Mutations in a helical minibinder against a cyanobacterial L,D-transpeptidase domain protein

An aspartate in a short loop between two strands is the most distinctive residue of this site on the L,D-transpeptidase catalytic domain-containing protein from Cyanobacteriota. The neighbouring strands present hydrophobic side chains among charged ones, and a proline-rich stretch lies nearby. The binder, an 80-residue miniprotein, meets this surface with two helices. All structures and outcomes described here are computed predictions, and none comes from an experiment.

Target sequence: MSLLGGLLATPGAAEITAPSLGAFSEQAAPIPVKPPTSDLSKWPAAEQPVELVLRLNERKLFVFRGDTLETSFPVAVGKAGWETPTGTFEVSYMLENPGWTNPFTGELMAPGPENPLGERWIAFWTDGRNEIGFHGTPNHDSIGEAASHGCVRLYNEHIRELYELVTPGTLVTVLP

Starting binder sequence: DEQQLKDLREWYADLEESRDGKGLRIRNLENLLKKVEDDDKEAVKFKIRKAKRKYREVEAMMRIYKGFIEDSERRIRAAQ

Predicted starting complex, target first:
């Protein structure tokens, strides 16, 4: 269910469905419970969490902090046949100066100026075998194009900036 | 009982505050939409839709809890 808003944010009928509490058992009237009321919008703007919105058609990554657009970056995204998945995801882990394993040959490449991942890796999607993330690049020609096999490429200076803005758990919403 | 009604009223007030905070977020995002470049507008519109959905969720909860308050008030009155 990666594309639903994970509804443990449940309806009030939810009242019935979220936990399979429904139901039964006796004819006792339902007992109200304290409703969830988390509201981060009351926090100072600088303390609000970052959320990422990736627009595939525009090839642009937007960094929001609450209701403020903090910055945006041009990106490369997955090409036809290798589309970057749409949906809502979370950053799972992050690496500085990553090594790279060629997904087609299995060969390892050490960190360095020719490494295809560039200077940072920020993972946000997996199908259990493959991973997709934001990363840098040694070559800037593809930025702004649908050119990858699913990953999102940024200039190294931009992935370094993004790396300082996000943490594991940061929401990533990918839209067409 | 009287304690349940007090709790319900406190919870309803918390919901009102949550709704008002979400309303402010919507207004701030709508102001942002007016300022951004055309290429950025769709990302902001997405955020507005998300914020409006969250606002409507709180409104629905408020209606439910208003009903609980009214039921509790009737029960207390009937017991007098």

Each design is made from the working design, meaning the best so far, and is compared with it. Mutations are always in the binder.

The first design combines Leu29 to Arg and Leu32 to Trp in helix 1 with Phe46 to Glu and Lys47 to Tyr in helix 2. On the target, the two leucines rest against Asp67 and Leu69 respectively, the phenylalanine covers Val53, Thr173 and Leu175, and the lysine forms a salt bridge with Glu51 while lying on Phe64. Predicted binding is far weaker, and the binder cannot be placed with confidence. A carboxylate on the largely nonpolar patch under position 46 is a plausible cause, but the mutations cannot be judged separately here.

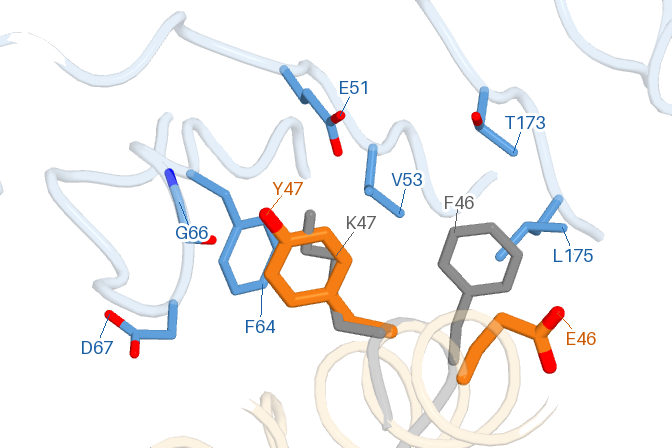
Lys47 to Tyr and Phe46 to Glu, laid onto the earlier pose near target Glu51, Val53, Phe64, Thr173 and Leu175, with old side chains gray, new ones orange and target residues blue. Throughout, dashed lines are the polar contacts of just the one model drawn; the description keeps to bonds found in a majority of the models.

Asp14 to Asn alters a helix 1 residue that only grazes the target's Lys34 and Thr37. This design is far inferior by the score and yields no reliable pose. Removing a negative charge near the lysine may matter, but such slight contacts do not explain so large a loss.

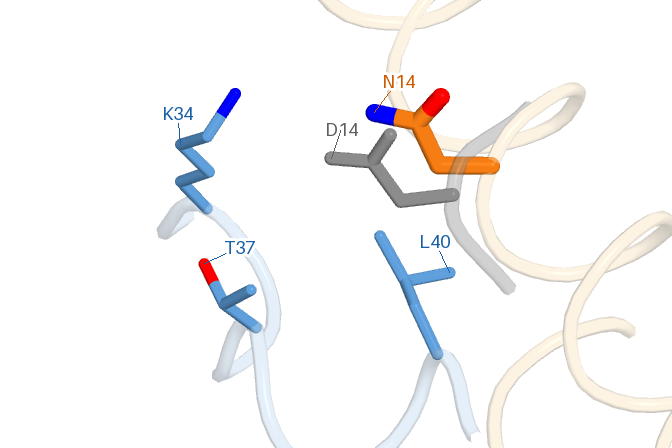
Asp14 to Asn, with target Lys34, Thr37 and Leu40.

Lys47 to Met replaces the helix 2 lysine that pairs with target Glu51 and lies against Phe64. Predicted binding is stronger, and this becomes the working design. The methionine packs against both target residues, without the salt bridge. A flexible, uncharged chain probably suits the aromatic ring better, since an ammonium group is costly to strip of water. Glu51 also has another partner available in the binder's Lys50.

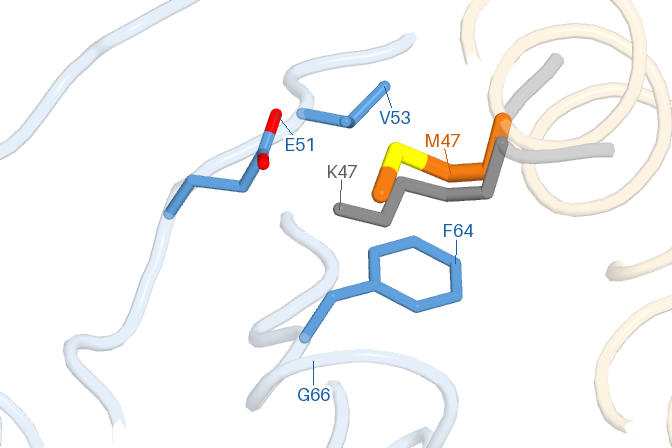
Lys47 to Met, with target Glu51, Val53 and Phe64.

Leu29 to Arg is next made alone, at the helix 1 position where leucine leans on the target's Asp67. The design is superior by the score, so Arg29 is carried forward with Met47. The arginine keeps that packing, adds a salt bridge to Asp67 and donates a hydrogen bond to the backbone of target Gly66. One turn away, the binder's Arg25 gains packing against target Ser41 and Asp67, and its own salt bridge to the aspartate. The gain likely arises because a guanidinium group can satisfy both the carboxylate and the backbone of this loop, whereas leucine can bond to neither.

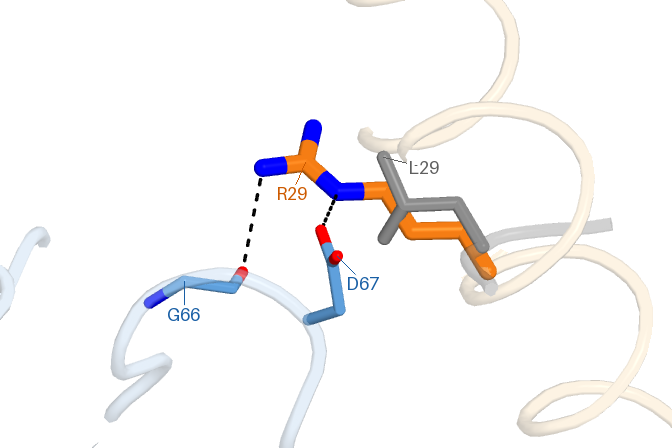
Leu29 to Arg, with target Gly66 and Asp67.

Phe46 to Leu puts a smaller hydrophobic residue in place of the helix 2 ring that covers target Val53, Thr173 and Leu175. Predicted binding is much weaker, with no dependable placement of the binder. Nonpolar character alone appears insufficient, and the patch may need the breadth and reach of the ring. This would also fit the earlier design with glutamate at this position.

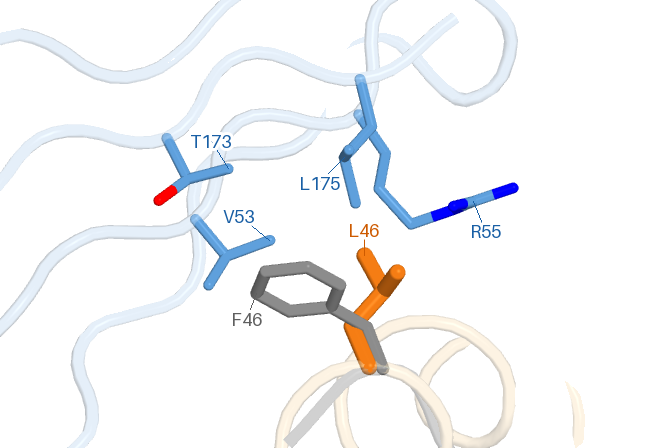
Phe46 to Leu, laid onto the earlier pose beside target Val53, Arg55, Thr173 and Leu175.

Another design joins Arg25 to Ile, Leu32 to Val, Tyr65 to Phe and Phe68 to Tyr. In the working design, the arginine packs against target Ser41 and Asp67, pairs with the latter's charge and hydrogen-bonds to Gln48, while the leucine now rests on target Thr68. In helix 2, the tyrosine bonds to the backbone of target Val33 and lies on Pro35, and the phenylalanine lies on Pro32. By the score the combination is far inferior, and its pose is uncertain. Isoleucine cannot make the arginine's polar bonds, and phenylalanine lacks the tyrosine's hydroxyl. Either loss could contribute, though neither is isolated.

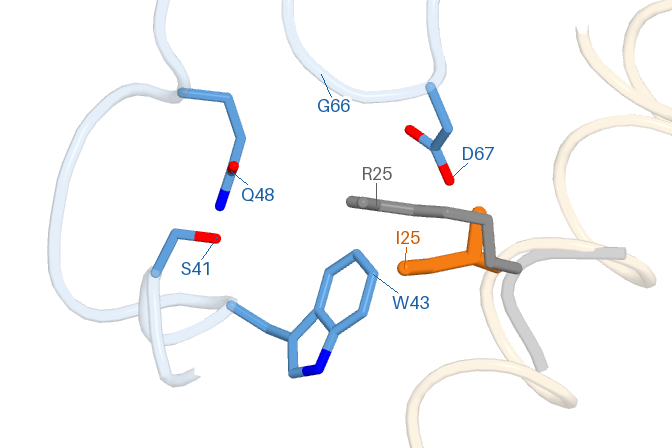
Arg25 to Ile, with target Ser41, Gln48 and Asp67.

Asp39 to Glu lengthens an acidic side chain in helix 2 that barely reaches target Glu58, Lys60 and Phe62. Predicted binding is essentially unchanged, and the mutation is set aside. The extra methylene does allow a salt bridge with Lys60. That lysine already pairs with the binder's Asp40, so another partner may add little.

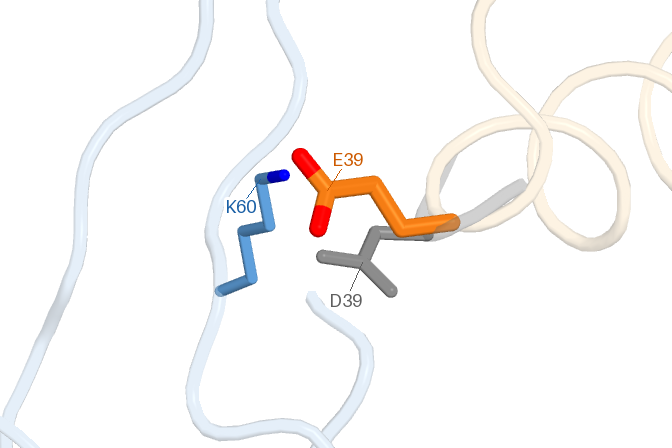
Asp39 to Glu, with target Lys60.

Ser18 to Thr adds a methyl group to a helix 1 residue that brushes target Thr37 and Ser38. The design is level with the working design by the score and is not adopted. Threonine makes similarly faint contacts, now including the target's Asp39, which suggests that the methyl finds little to pack against.

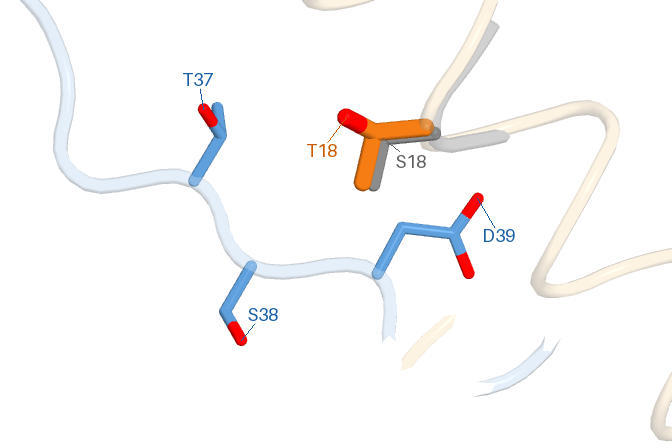
Ser18 to Thr, with target Thr37, Ser38 and Asp39.

Glu42 to Asp shortens the helix 2 residue that lies against target Arg55. Predicted binding stays about the same, so the glutamate remains. Aspartate keeps the packing and forms a salt bridge with Arg55, but it also sits close to the target's negatively charged Glu58. The attraction and the repulsion may roughly cancel.

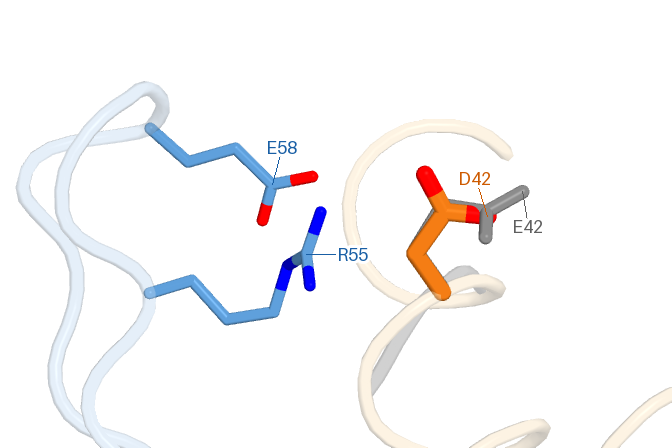
Glu42 to Asp, with target Arg55 and Glu58.

Leu32 to Lys introduces a charge where helix 1 rests on target Thr68. The result is far inferior by the score. The lysine packs against target Asp67 and hydrogen-bonds to Thr68, yet these contacts seem a poor exchange for the leucine's nonpolar packing. It may also crowd positive charge beside the binder's Arg25 and Arg29, which already serve the aspartate.

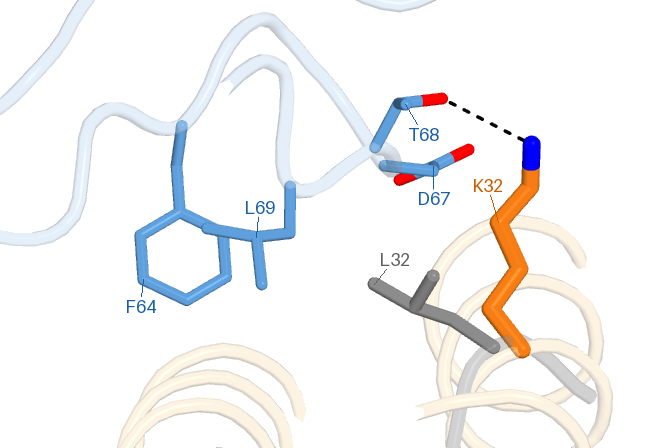
Leu32 to Lys, with target Phe64, Asp67, Thr68 and Leu69.

Arg29 to Asn substitutes a short, neutral amide for the side chain that engages target Asp67 and the Gly66 backbone. Predicted binding becomes far weaker. The asparagine scarcely reaches Asp67, and other contacts along helix 1 lapse: Glu17 no longer packs on target Lys42, Arg25 loses its hydrogen bond to target Gln48, and Leu32 leaves target Thr68. Polarity without length or charge is apparently not enough, and the arginine may help to seat the whole helix.

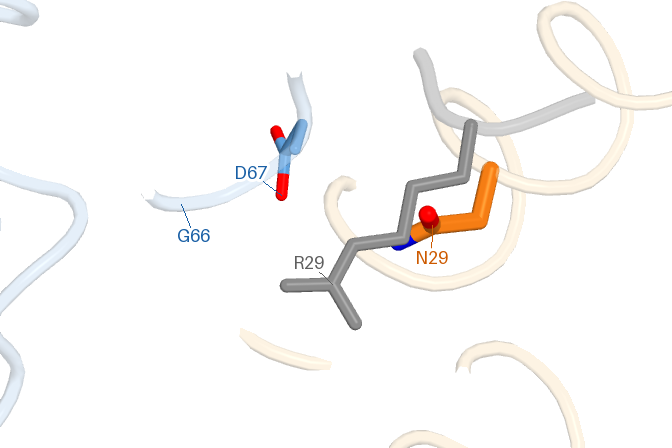
Arg29 to Asn, with target Gly66 and Asp67.

Phe68 to Leu removes the ring that helix 2 lays on target Pro32. The score shows no real difference, and the phenylalanine is retained. Leucine still packs on the proline. Elsewhere, the binder's Met61 gains packing on target Pro35, while Arg25 loses its packing on target Asp67. Unlike position 46, this position seems content with an aliphatic side chain.

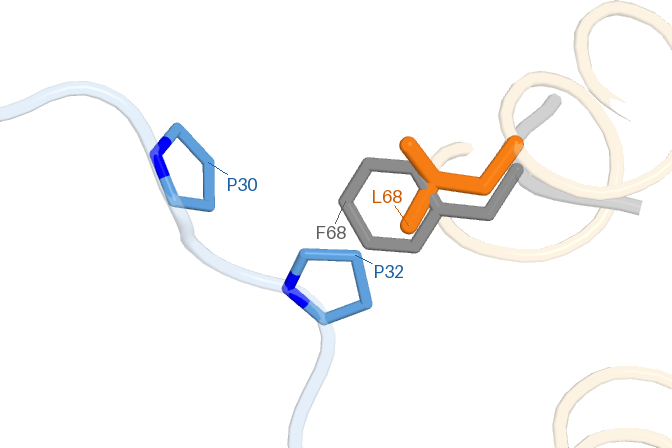
Phe68 to Leu, with target Pro30 and Pro32.

Gly21 to Glu, Arg29 to Leu, Asp39 to Glu and Met61 to Glu are then made together. Beforehand, the glycine is marginally in touch with target Ser41, the arginine bonds to Gly66 and Asp67, the aspartate skims Glu58, Lys60 and Phe62, and the methionine grazes Pro35. Predicted binding is weaker, and the working design stands. The new Glu21 packs on and hydrogen-bonds to target Ser41, but approaches the like charge of the target's Asp39. Leu29 keeps only packing against target Asp67, Glu39 pairs with target Lys60, and Glu61 just brushes target Pro36. The binder's Leu15 also loses target Thr37, and its Glu17 loses both packing and salt bridge with target Lys42. Giving up the arginine probably contributes, in keeping with the single mutations at position 29, although the added acids may share the cost.

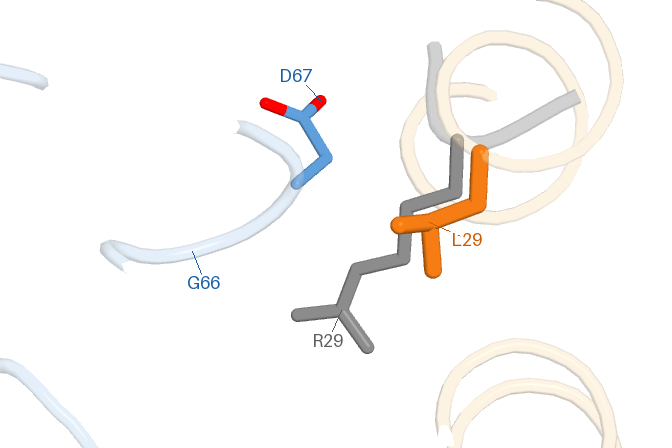
Arg29 to Leu, with target Gly66 and Asp67.

A further design combines Ser18 to Thr, Asp39 to Glu, Ile48 to Val and Lys54 to Glu. The serine lightly touches target Thr37 and Ser38, the aspartate lightly touches target Glu58, Lys60 and Phe62, and the other two, both in helix 2, have no steady contact with the target. It is superior by the score, and all four mutations enter the working design. Glu39 again bridges to target Lys60, Thr18 remains peripheral, and Val48 and Glu54 make no lasting contact. Since the mutations at positions 18 and 39 are each neutral alone, the contacts do not account for the gain. An effect on the binder's own helices or overall charge is possible.

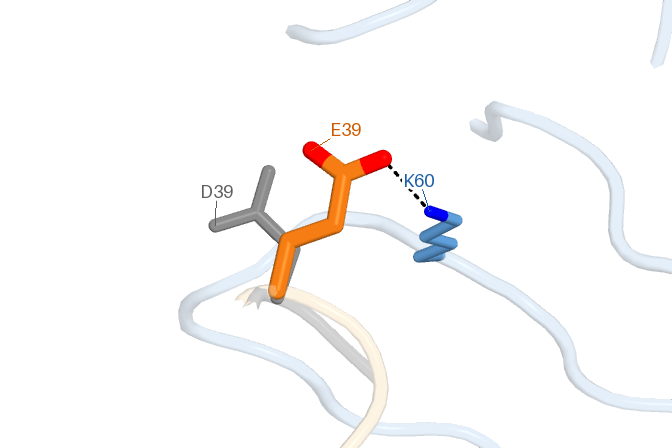
Asp39 to Glu, with target Lys60.

Leu15 to His, Arg29 to Gln, Glu39 to Trp and Ala43 to Thr make up the next design. On the target, the leucine packs against Pro35 and Thr37, the arginine holds Gly66 and Asp67, the glutamate pairs with Lys60, and the alanine fits against Phe62 and Phe64. Predicted binding is far weaker, and no trustworthy pose emerges. Glutamine lacks the charge that suits Asp67, and a branched threonine may crowd the two rings, but the loss cannot be assigned to any one mutation.

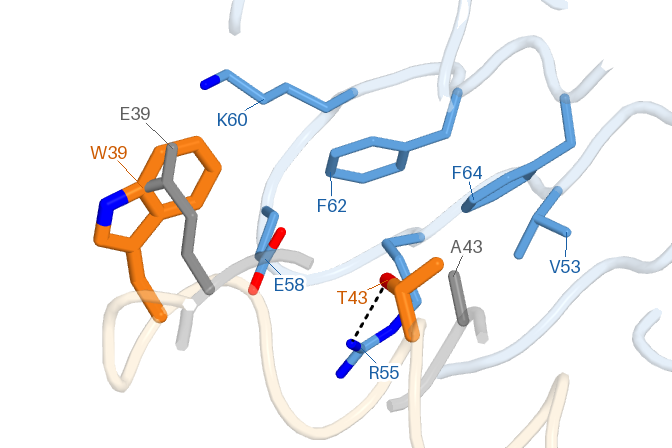
Ala43 to Thr and Glu39 to Trp, with target Glu58, Lys60, Phe62 and Phe64.

The best design overall therefore carries Ser18 to Thr, Leu29 to Arg, Asp39 to Glu, Lys47 to Met, Ile48 to Val and Lys54 to Glu. It is far superior to the starting design by the score, and its interface is predicted with confidence.

Final binder sequence: DEQQLKDLREWYADLEETRDGKGLRIRNRENLLKKVEDEDKEAVKFMVRKAKREYREVEAMMRIYKGFIEDSERRIRAAQ

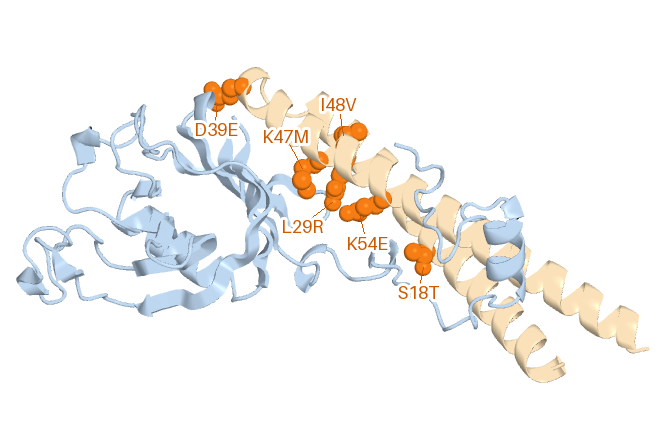
The whole final complex, with the target pale blue, the binder pale orange and side chains that differ from the start as orange spheres.

For this target, the predictions favor a long, positively charged side chain at binder position 29, where arginine engages target Asp67 and the Gly66 backbone alongside the binder's Arg25 and Asn28. They favor nonpolar residues over the strands: phenylalanine at 46 on target Val53, Thr173 and Leu175, methionine at 47 on target Phe64, and leucine at 32 on target Thr68. The binder's Ala43 and Val44 complete this packing, and its Leu8, Trp11, Leu15, Met61, Tyr65 and Phe68 cover the proline-rich stretch, although of these only Phe68 is varied alone, and it tolerates leucine. Salt bridges to target Lys42, Glu51 and Lys60 accompany these contacts, but an added bridge to Lys60 or Arg55 brings no predicted gain by itself. The predictions argue against a short neutral residue at 29, a lysine at 32, a smaller side chain at 46 and, for reasons the contacts leave unclear, asparagine in place of the binder's Asp14.